Designing a nanobody against a bacterial RNA-binding S4 domain-containing protein

The target is a bacterial RNA-binding S4 domain-containing protein: MTRLDKFLWAARFYKTRSLAAAAVEAGRVAVNGERVKPAKVVRIGDRLQVRRPPFEQVVTVRALSDRRGPATEARTLYEETEESTARREALAAELKASPPPVFGGRPTKKTRRDYEKWLHSQDEE

The starting nanobody, numbered sequentially along its chain, is: QVQLQESGGGLVQAGGSLKLSCTASGLTFSLYLVGWFRQIARKKREFVASISPDGSTTNYLDSVKGRFIISRDDAKNTLYLQMNSLKPEDTAVYYCAAVFTFGDYFEEDWVDYWGQGTQVTVSS

The predicted pose of the binder on its target:
Amino acid sequence: MTRLDKFLWAARFYKTRSLAAAAVEAGRVAVNGERVKPAKVVRIGDRLQVRRPPFEQVVTVRALSDRRGPATEARTLYEETEESTARREALAAELKASPPPVFGGRPTKKTRRDYEKWLHSQDEE
Amino acid sequence: QVQLQESGGGLVQAGGSLKLSCTASGLTFSLYLVGWFRQIARKKREFVASISPDGSTTNYLDSVKGRFIISRDDAKNTLYLQMNSLKPEDTAVYYCAAVFTFGDYFEEDWVDYWGQGTQVTVSS
């Protein structure tokens, strides 16, 4: 039996199990279209909607794990739908293409680095 | 870039009305629980009103019930707050807020995006 919060952590949607549990409690995750508790038992074939603002991933559970392995192993636990991947990538491209214009017409390396750090902090490995 | 931009604030006499607007960009507005907070000088932000993504559930601060009406227009990516029977104690900076959630949990600590704020001043 695998709890939803543990699965989300093992699949690397959240860095810690506590963050995963908090996100589920805050309504960031739906299972088969329904809001659930962190203790919800996850089954192979379940459809998960996982919101990590501004992004949402819609995935099908393909395997279960009680441990958090490397990213390559974590990716085998689920399959994101093609529609979800397309929406997420389109939004990521849109956000990257619209950084604030730099004043004076010359961007600095620091400004670009700060924006990239902000983007990576939204993904939370 | 995700952006929320408020408008419609200003100076109004007690008993008057104002309508605030908040326009969103860079997000799928219809998926968000949205609402308003306000900040009176030197106080923490307080909840004013919220409206669910499908518009079916609204919540209000007790002191504004019956006077304020929240609404949303997802085709225009816009949230509204109609403020009637305004009182001097309604004077504050009003902030638009959005939460990307499947629930109805509209708490300041869980807000994902804030607007920049618009001043409402109610003179006696």

All structures and outcomes here are computed predictions, and none comes from an assay.

Problem: The first trial gives the nanobody arginine in place of Tyr32, leucine in place of Tyr105 and serine in place of Asp112. Is this predicted to be affinity-enhancing, affinity-reducing or affinity-neutral?

Solution: Strongly affinity-reducing, by prediction, so the starting nanobody remains the working design. Its Asp112, in CDR3, forms a salt bridge with target Arg28 and rests against target Pro53, while Tyr32 in CDR1 and Tyr105 in CDR3 only graze the target. Losing the charge pair is a plausible cause, but the variant has no reliable modelled position in which to check this.

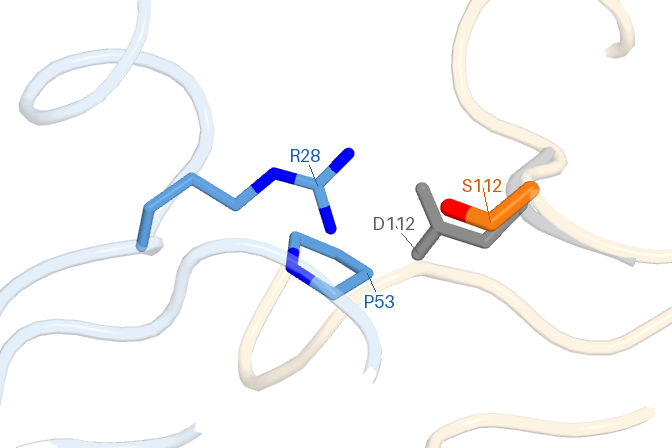
Serine (orange) in place of nanobody Asp112 (gray), with target Arg28 and Pro53 (blue). In every panel, a dashed line is a polar contact in that particular model; the text goes by what most predictions agree on, which may be fewer bonds.

Problem: Is a variant with aspartate in place of Gly26, serine in place of Phe100 and threonine in place of Asp104 worth synthesizing for tighter binding?

Solution: No, it is predicted to bind far worse. In the working design, CDR3's Phe100 lies against target Arg51, Pro53, Pro54 and Glu56, and Asp104 pairs with target Arg35. The mutations remove both the ring and that charge, and add an acid in CDR1 near target Glu94. Any of these could contribute.

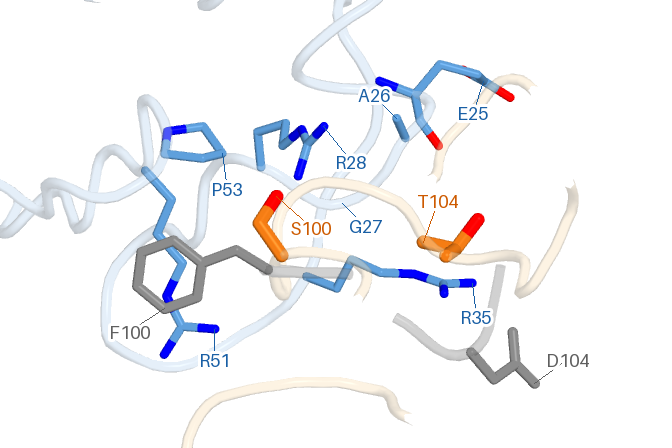
Serine in place of Phe100 and threonine in place of Asp104, with target Arg28, Arg35, Arg51 and Pro53.

Problem: With phenylalanine in place of Leu31 and serine in place of Phe100, is the nanobody predicted to bind more strongly?

Solution: No, it is predicted to bind much more weakly, and no dependable complex emerges. Leu31 in CDR1 only brushes target Arg51 and Glu56, which nanobody Phe100 contacts closely. A second loss involving Ser100 suggests that a small polar side chain cannot replace the ring, though neither trial tests it alone.

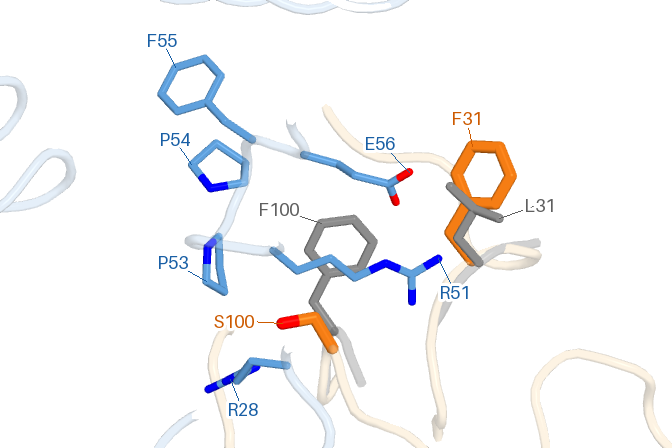
Serine in place of Phe100 and phenylalanine in place of Leu31, with target Arg51, Pro53, Pro54 and Glu56.

Problem: Does aspartate in place of Leu31, with tyrosine in place of Phe102, reduce the nanobody's predicted affinity?

Solution: Yes, predicted affinity falls sharply. Phe102 in CDR3 shares a main-chain hydrogen bond with target Gly27 and nestles against the target's Gly27 to Ala30 stretch, Gln49 and Arg51. That site may lack room for a hydroxyl, or nanobody Asp31 may be repelled by target Glu56. The variant's placement is too uncertain to tell.

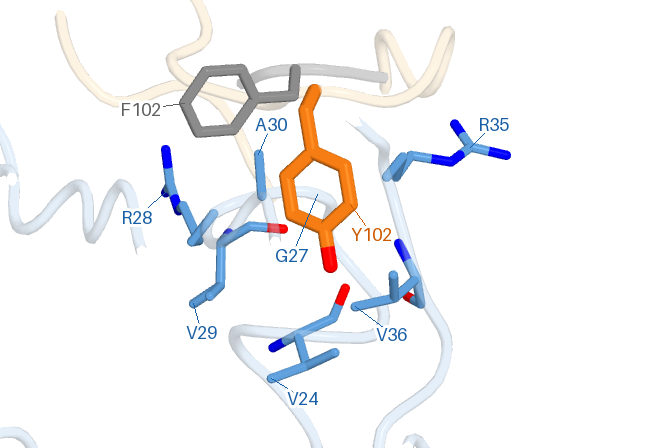
Tyrosine in place of Phe102, with target Gly27, Arg28, Val29 and Ala30.

Problem: Should I expect aspartate in place of Gly103 and alanine in place of Trp110 to leave binding intact, or change it?

Solution: Expect a large change for the worse. In the working design's CDR3, Trp110 covers target Ala22, Ala26 and Arg28, while Gly103 skims target Gly27 and Arg35. Alanine offers much less nonpolar surface, and replacing glycine may restrict a bend that the loop needs.

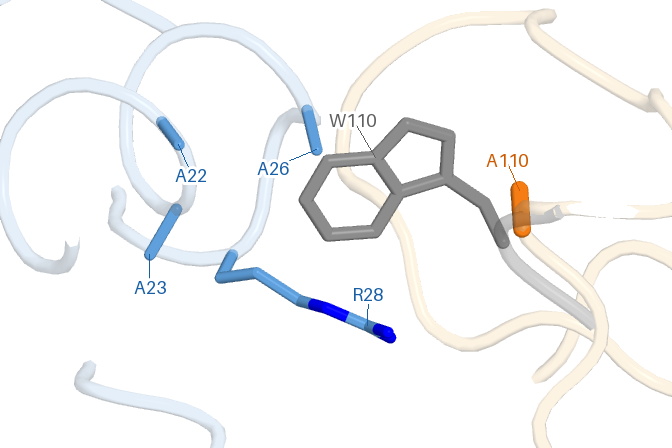
Alanine in place of Trp110, with target Ala22, Ala26 and Arg28.

Problem: How would you categorise glycine in place of Thr101 with tyrosine in place of Trp110: as enhancing, reducing or preserving predicted affinity?

Solution: As greatly reducing predicted affinity. Thr101 in CDR3 hydrogen-bonds through its hydroxyl to the backbone of target Ala26 and Gly27, and through its own backbone to target Arg51. Glycine lacks the hydroxyl and may loosen the loop. Tyrosine also changes the surface offered to target Ala26, so the cause remains open.

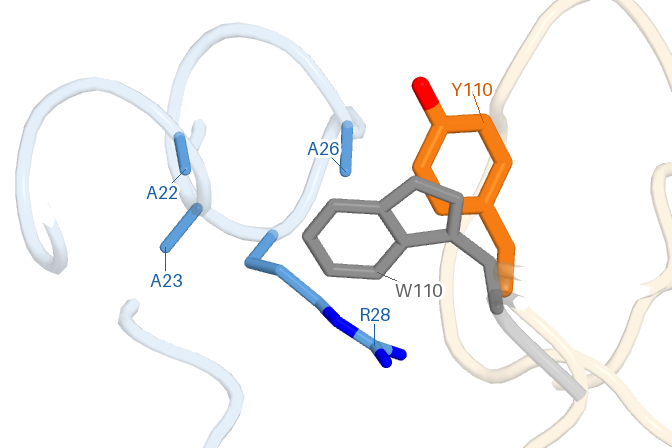
Tyrosine in place of Trp110, with target Ala22, Ala26 and Arg28.

Problem: If my goal is tighter binding, should I make the variant with lysine in place of Phe102 and phenylalanine in place of Tyr105?

Solution: No, its computed binding is far poorer. Lysine brings a positive charge to where the nanobody's ring meets target Val29, Ala30 and Arg51, probably a poor match for nonpolar groups and another cation. Nanobody Tyr105 has only a glancing contact with target Ala26, making it the less likely cause.

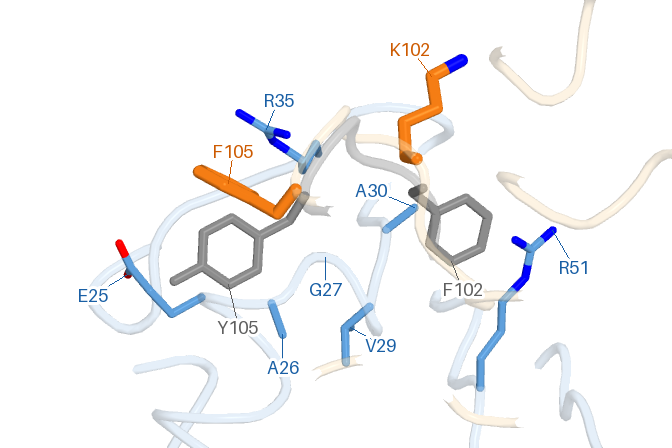
Lysine in place of Phe102 and phenylalanine in place of Tyr105, with target Ala26, Val29, Ala30 and Arg51.

Problem: Is the nanobody predicted to bind more strongly with glycine in place of Thr101 and glutamate in place of Asp109?

Solution: No, the prediction is much weaker binding. Asp109 in CDR3 makes no lasting contact with the target, and glutamate keeps its charge. Suspicion therefore returns to the missing threonine and its hydrogen bonds to the target backbone, although the two mutations are not separated.

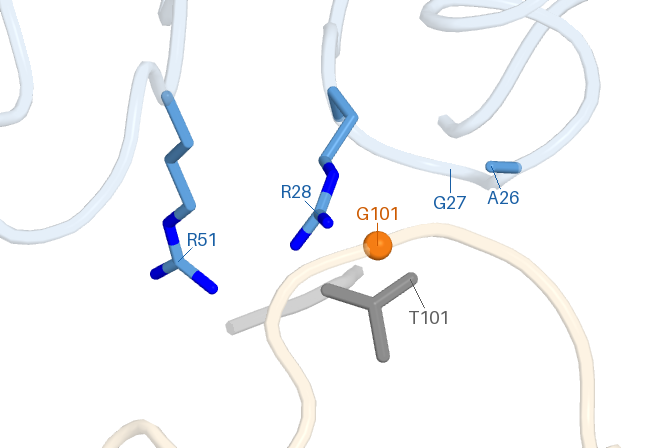
Glycine in place of Thr101, with target Ala26, Gly27, Arg28 and Arg51.

Problem: Do threonine in place of Tyr32 and phenylalanine in place of Tyr113 lower predicted affinity?

Solution: Yes, modelled affinity drops steeply. Nanobody Tyr32 lightly touches target Pro54, and Tyr113 in CDR3 leans on target Pro53. Aromatic rings suit proline surfaces, so losing one at position 32 may matter, as may the hydroxyl at 113. These modest contacts do not readily explain so large a loss.

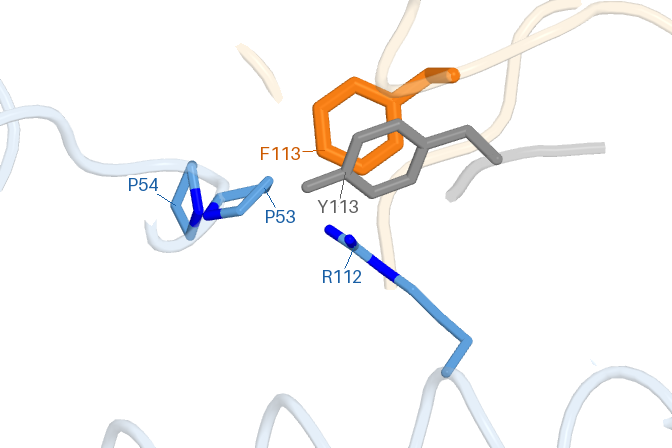
Phenylalanine in place of Tyr113, with target Pro53, Pro54 and Arg112.

Problem: Is binding expected to stay intact or to change with glutamate in place of Phe100 and tyrosine in place of Trp110?

Solution: It is expected to become far worse. Glutamate might seem suited to target Arg28 and Arg51, but nanobody Phe100 also lies against two target prolines and the acidic Glu56, where a ring probably fits better. Tyr110 has appeared in another losing variant and may share responsibility.

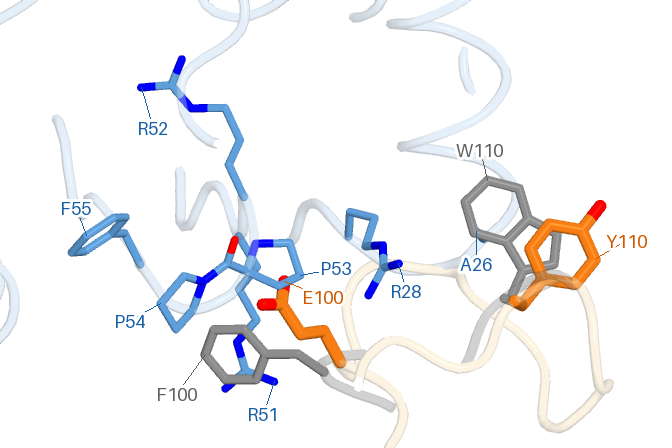
Glutamate in place of Phe100 and tyrosine in place of Trp110, with target Ala26, Arg28, Arg51, Pro53 and Pro54.

Problem: Is alanine in place of Gly26, with leucine in place of Phe106, predicted to be affinity-enhancing, affinity-reducing or affinity-neutral?

Solution: Affinity-enhancing, by prediction, and both mutations enter the working design. Nanobody Gly26 grazes Leu91, Glu94 and Leu95 on a target helix, whereas the alanine holds no steady contact. Neither does position 106 in CDR3, before or after. The nanobody shifts on the target and its Trp110 gains contact with target Glu25, so the benefit may be indirect.

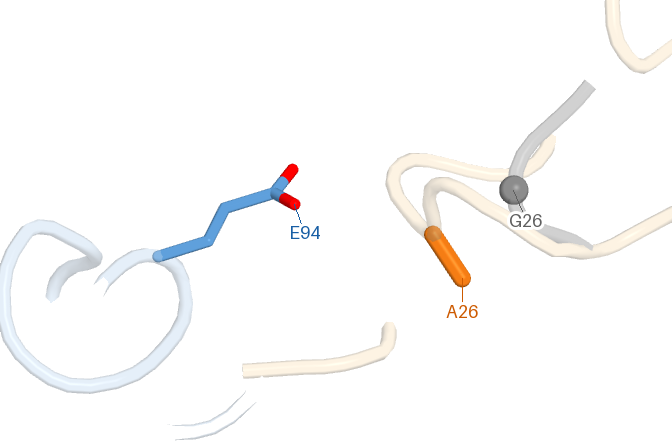
Alanine in place of nanobody Gly26, with target Glu94.

Problem: Is a variant with tryptophan in place of Phe100 and aspartate in place of Phe102 worth making for tighter binding?

Solution: No, it is predicted to bind far worse than the new working design, and is set aside. Both nanobody phenylalanines press against target Arg51. Tryptophan may be too bulky beside target Pro53 and Pro54, while aspartate would bring a charge to target Val29 and Ala30 without replacing the ring's surface.

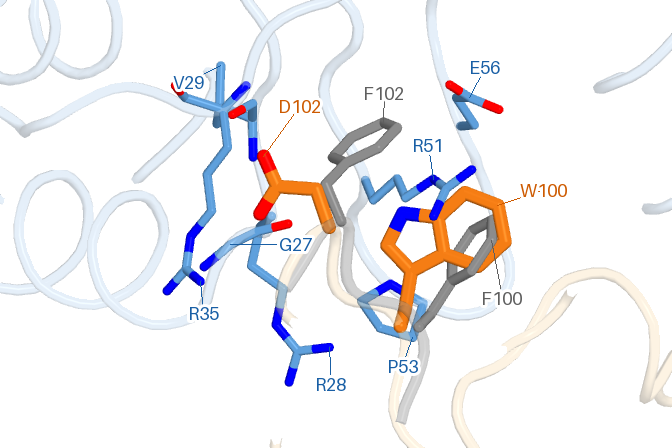
Tryptophan in place of Phe100 and aspartate in place of Phe102, with target Arg28, Val29, Arg51 and Pro53.

Problem: Are isoleucine in place of Gly103, glutamine in place of Glu108 and asparagine in place of Asp112 predicted to strengthen binding?

Solution: No, modelled binding is much weaker, and the working design stands. Asparagine resembles nanobody Asp112 in shape but cannot form its salt bridge with target Arg28. Isoleucine could also crowd the loop near target Gly27 and Arg35. Glu108, also in CDR3, has no persistent target contact to lose.

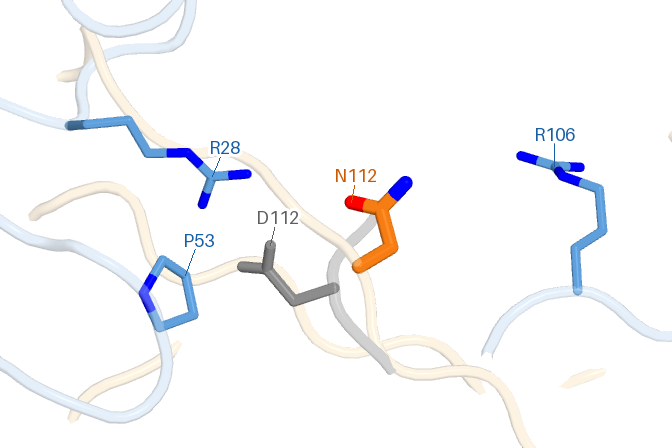
Asparagine in place of Asp112, with target Arg28, Pro53 and Arg106.

Problem: Does leucine in place of nanobody Ala26, with serine in place of Tyr105, reduce predicted affinity?

Solution: No, predicted affinity rises, and both mutations are carried forward. Unlike the alanine, leucine settles against target Glu94 and Leu95 as the nanobody shifts again. Its longer nonpolar side chain plausibly suits the target's leucine and the carbon stem of the glutamate. Nanobody position 105 has no stable contact in either design, though serine could help indirectly.

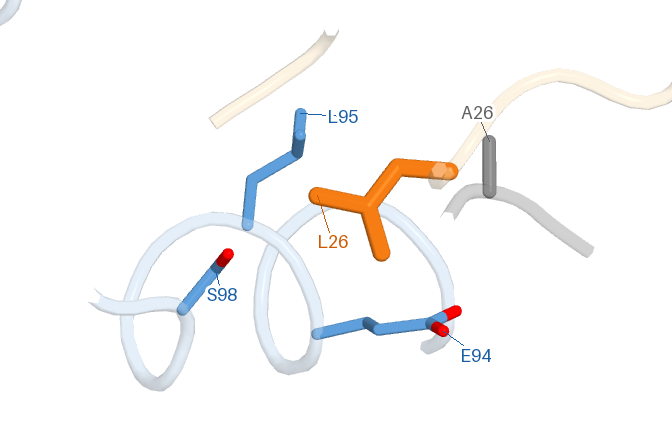
Leucine in place of nanobody Ala26, with target Glu94, Leu95 and Ser98.

Problem: Should I expect aspartate in place of Val99, tryptophan in place of Gly103 and tryptophan in place of Tyr113 to preserve binding, or change it?

Solution: Expect it to worsen greatly; none is kept. In the working design's CDR3, Val99 brushes target Arg28, Gly103 skims target Gly27 and Arg35, and Tyr113 rests on target Pro53. Two large rings and a new charge may distort the loop, but the variant cannot be placed with confidence.

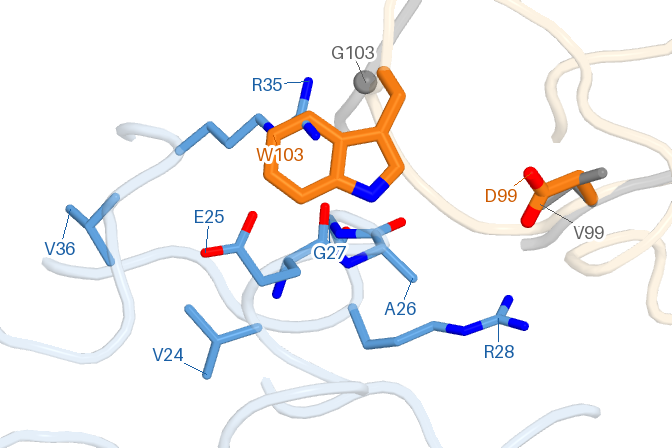
Tryptophan in place of Gly103 and aspartate in place of Val99, with target Gly27, Arg28 and Arg35.

Problem: Taken together, do tryptophan in place of Tyr32, serine in place of Asp109 and leucine in place of Trp110 count as enhancing, reducing or neutral for predicted affinity?

Solution: They enhance predicted affinity, and all three join the working design. Trp32 lies against target Pro54, which tyrosine only grazes, perhaps because the broader ring reaches farther. Nanobody Tyr113 also moves from target Pro53 to Pro54. Leu110 gives up target Glu25 but keeps the contact with target Ala26 and a backbone hydrogen bond to target Arg28. Position 109 still has no steady contact, and no single mutation can be credited.

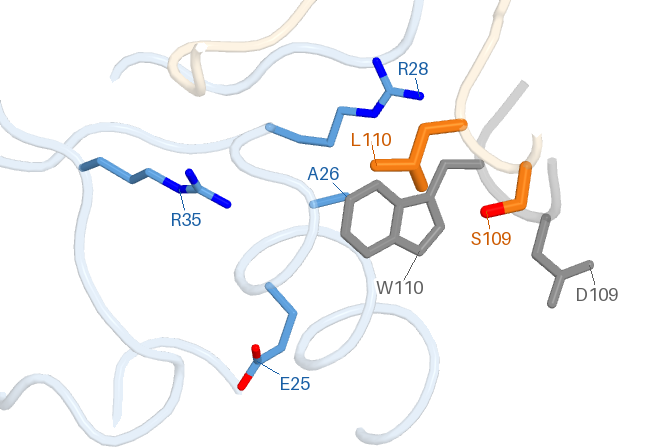
Leucine in place of Trp110 and serine in place of Asp109, with target Glu25, Ala26, Arg28 and Arg35.

This working design is the best overall, with a confidently modelled interface and far better predicted binding than the start. It carries Leu26, Trp32, Ser105, Leu106, Ser109 and Leu110: QVQLQESGGGLVQAGGSLKLSCTASLLTFSLWLVGWFRQIARKKREFVASISPDGSTTNYLDSVKGRFIISRDDAKNTLYLQMNSLKPEDTAVYYCAAVFTFGDSLEESLVDYWGQGTQVTVSS

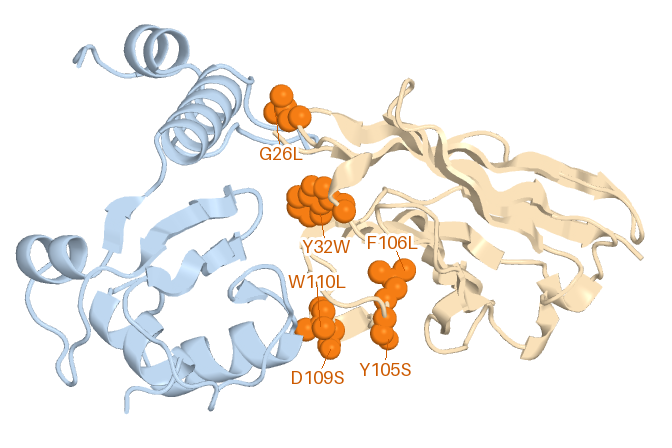
The whole final complex, with the target pale blue, the nanobody pale orange and side chains that differ from the start as orange spheres.

The predictions favor a binder that keeps its CDR3 core. That means phenylalanines at 100 and 102 against target Arg51 and its surroundings, threonine at 101 for hydrogen bonds to the target backbone, and aspartate at 112 to pair with target Arg28. The starting salt bridge from nanobody Asp104 to target Arg35 is not among the final contacts.

Around that core, they favor nonpolar contact: leucine at binder position 26 against target Glu94 and Leu95, and tryptophan at 32 with tyrosine at 113 against target Pro54. Either leucine or tryptophan at 110 can cover target Ala26. The nanobody's framework Gln1 adds contacts with target Ser98, Pro100 and Pro101.

They disfavor small or charged replacements for the two phenylalanines, and even other rings there appear only in losing variants. The same holds for glycine at 101, a neutral residue at 112 and every replacement tried for binder Gly103. Since each trial combines mutations, these preferences are inferences from the pattern of predictions.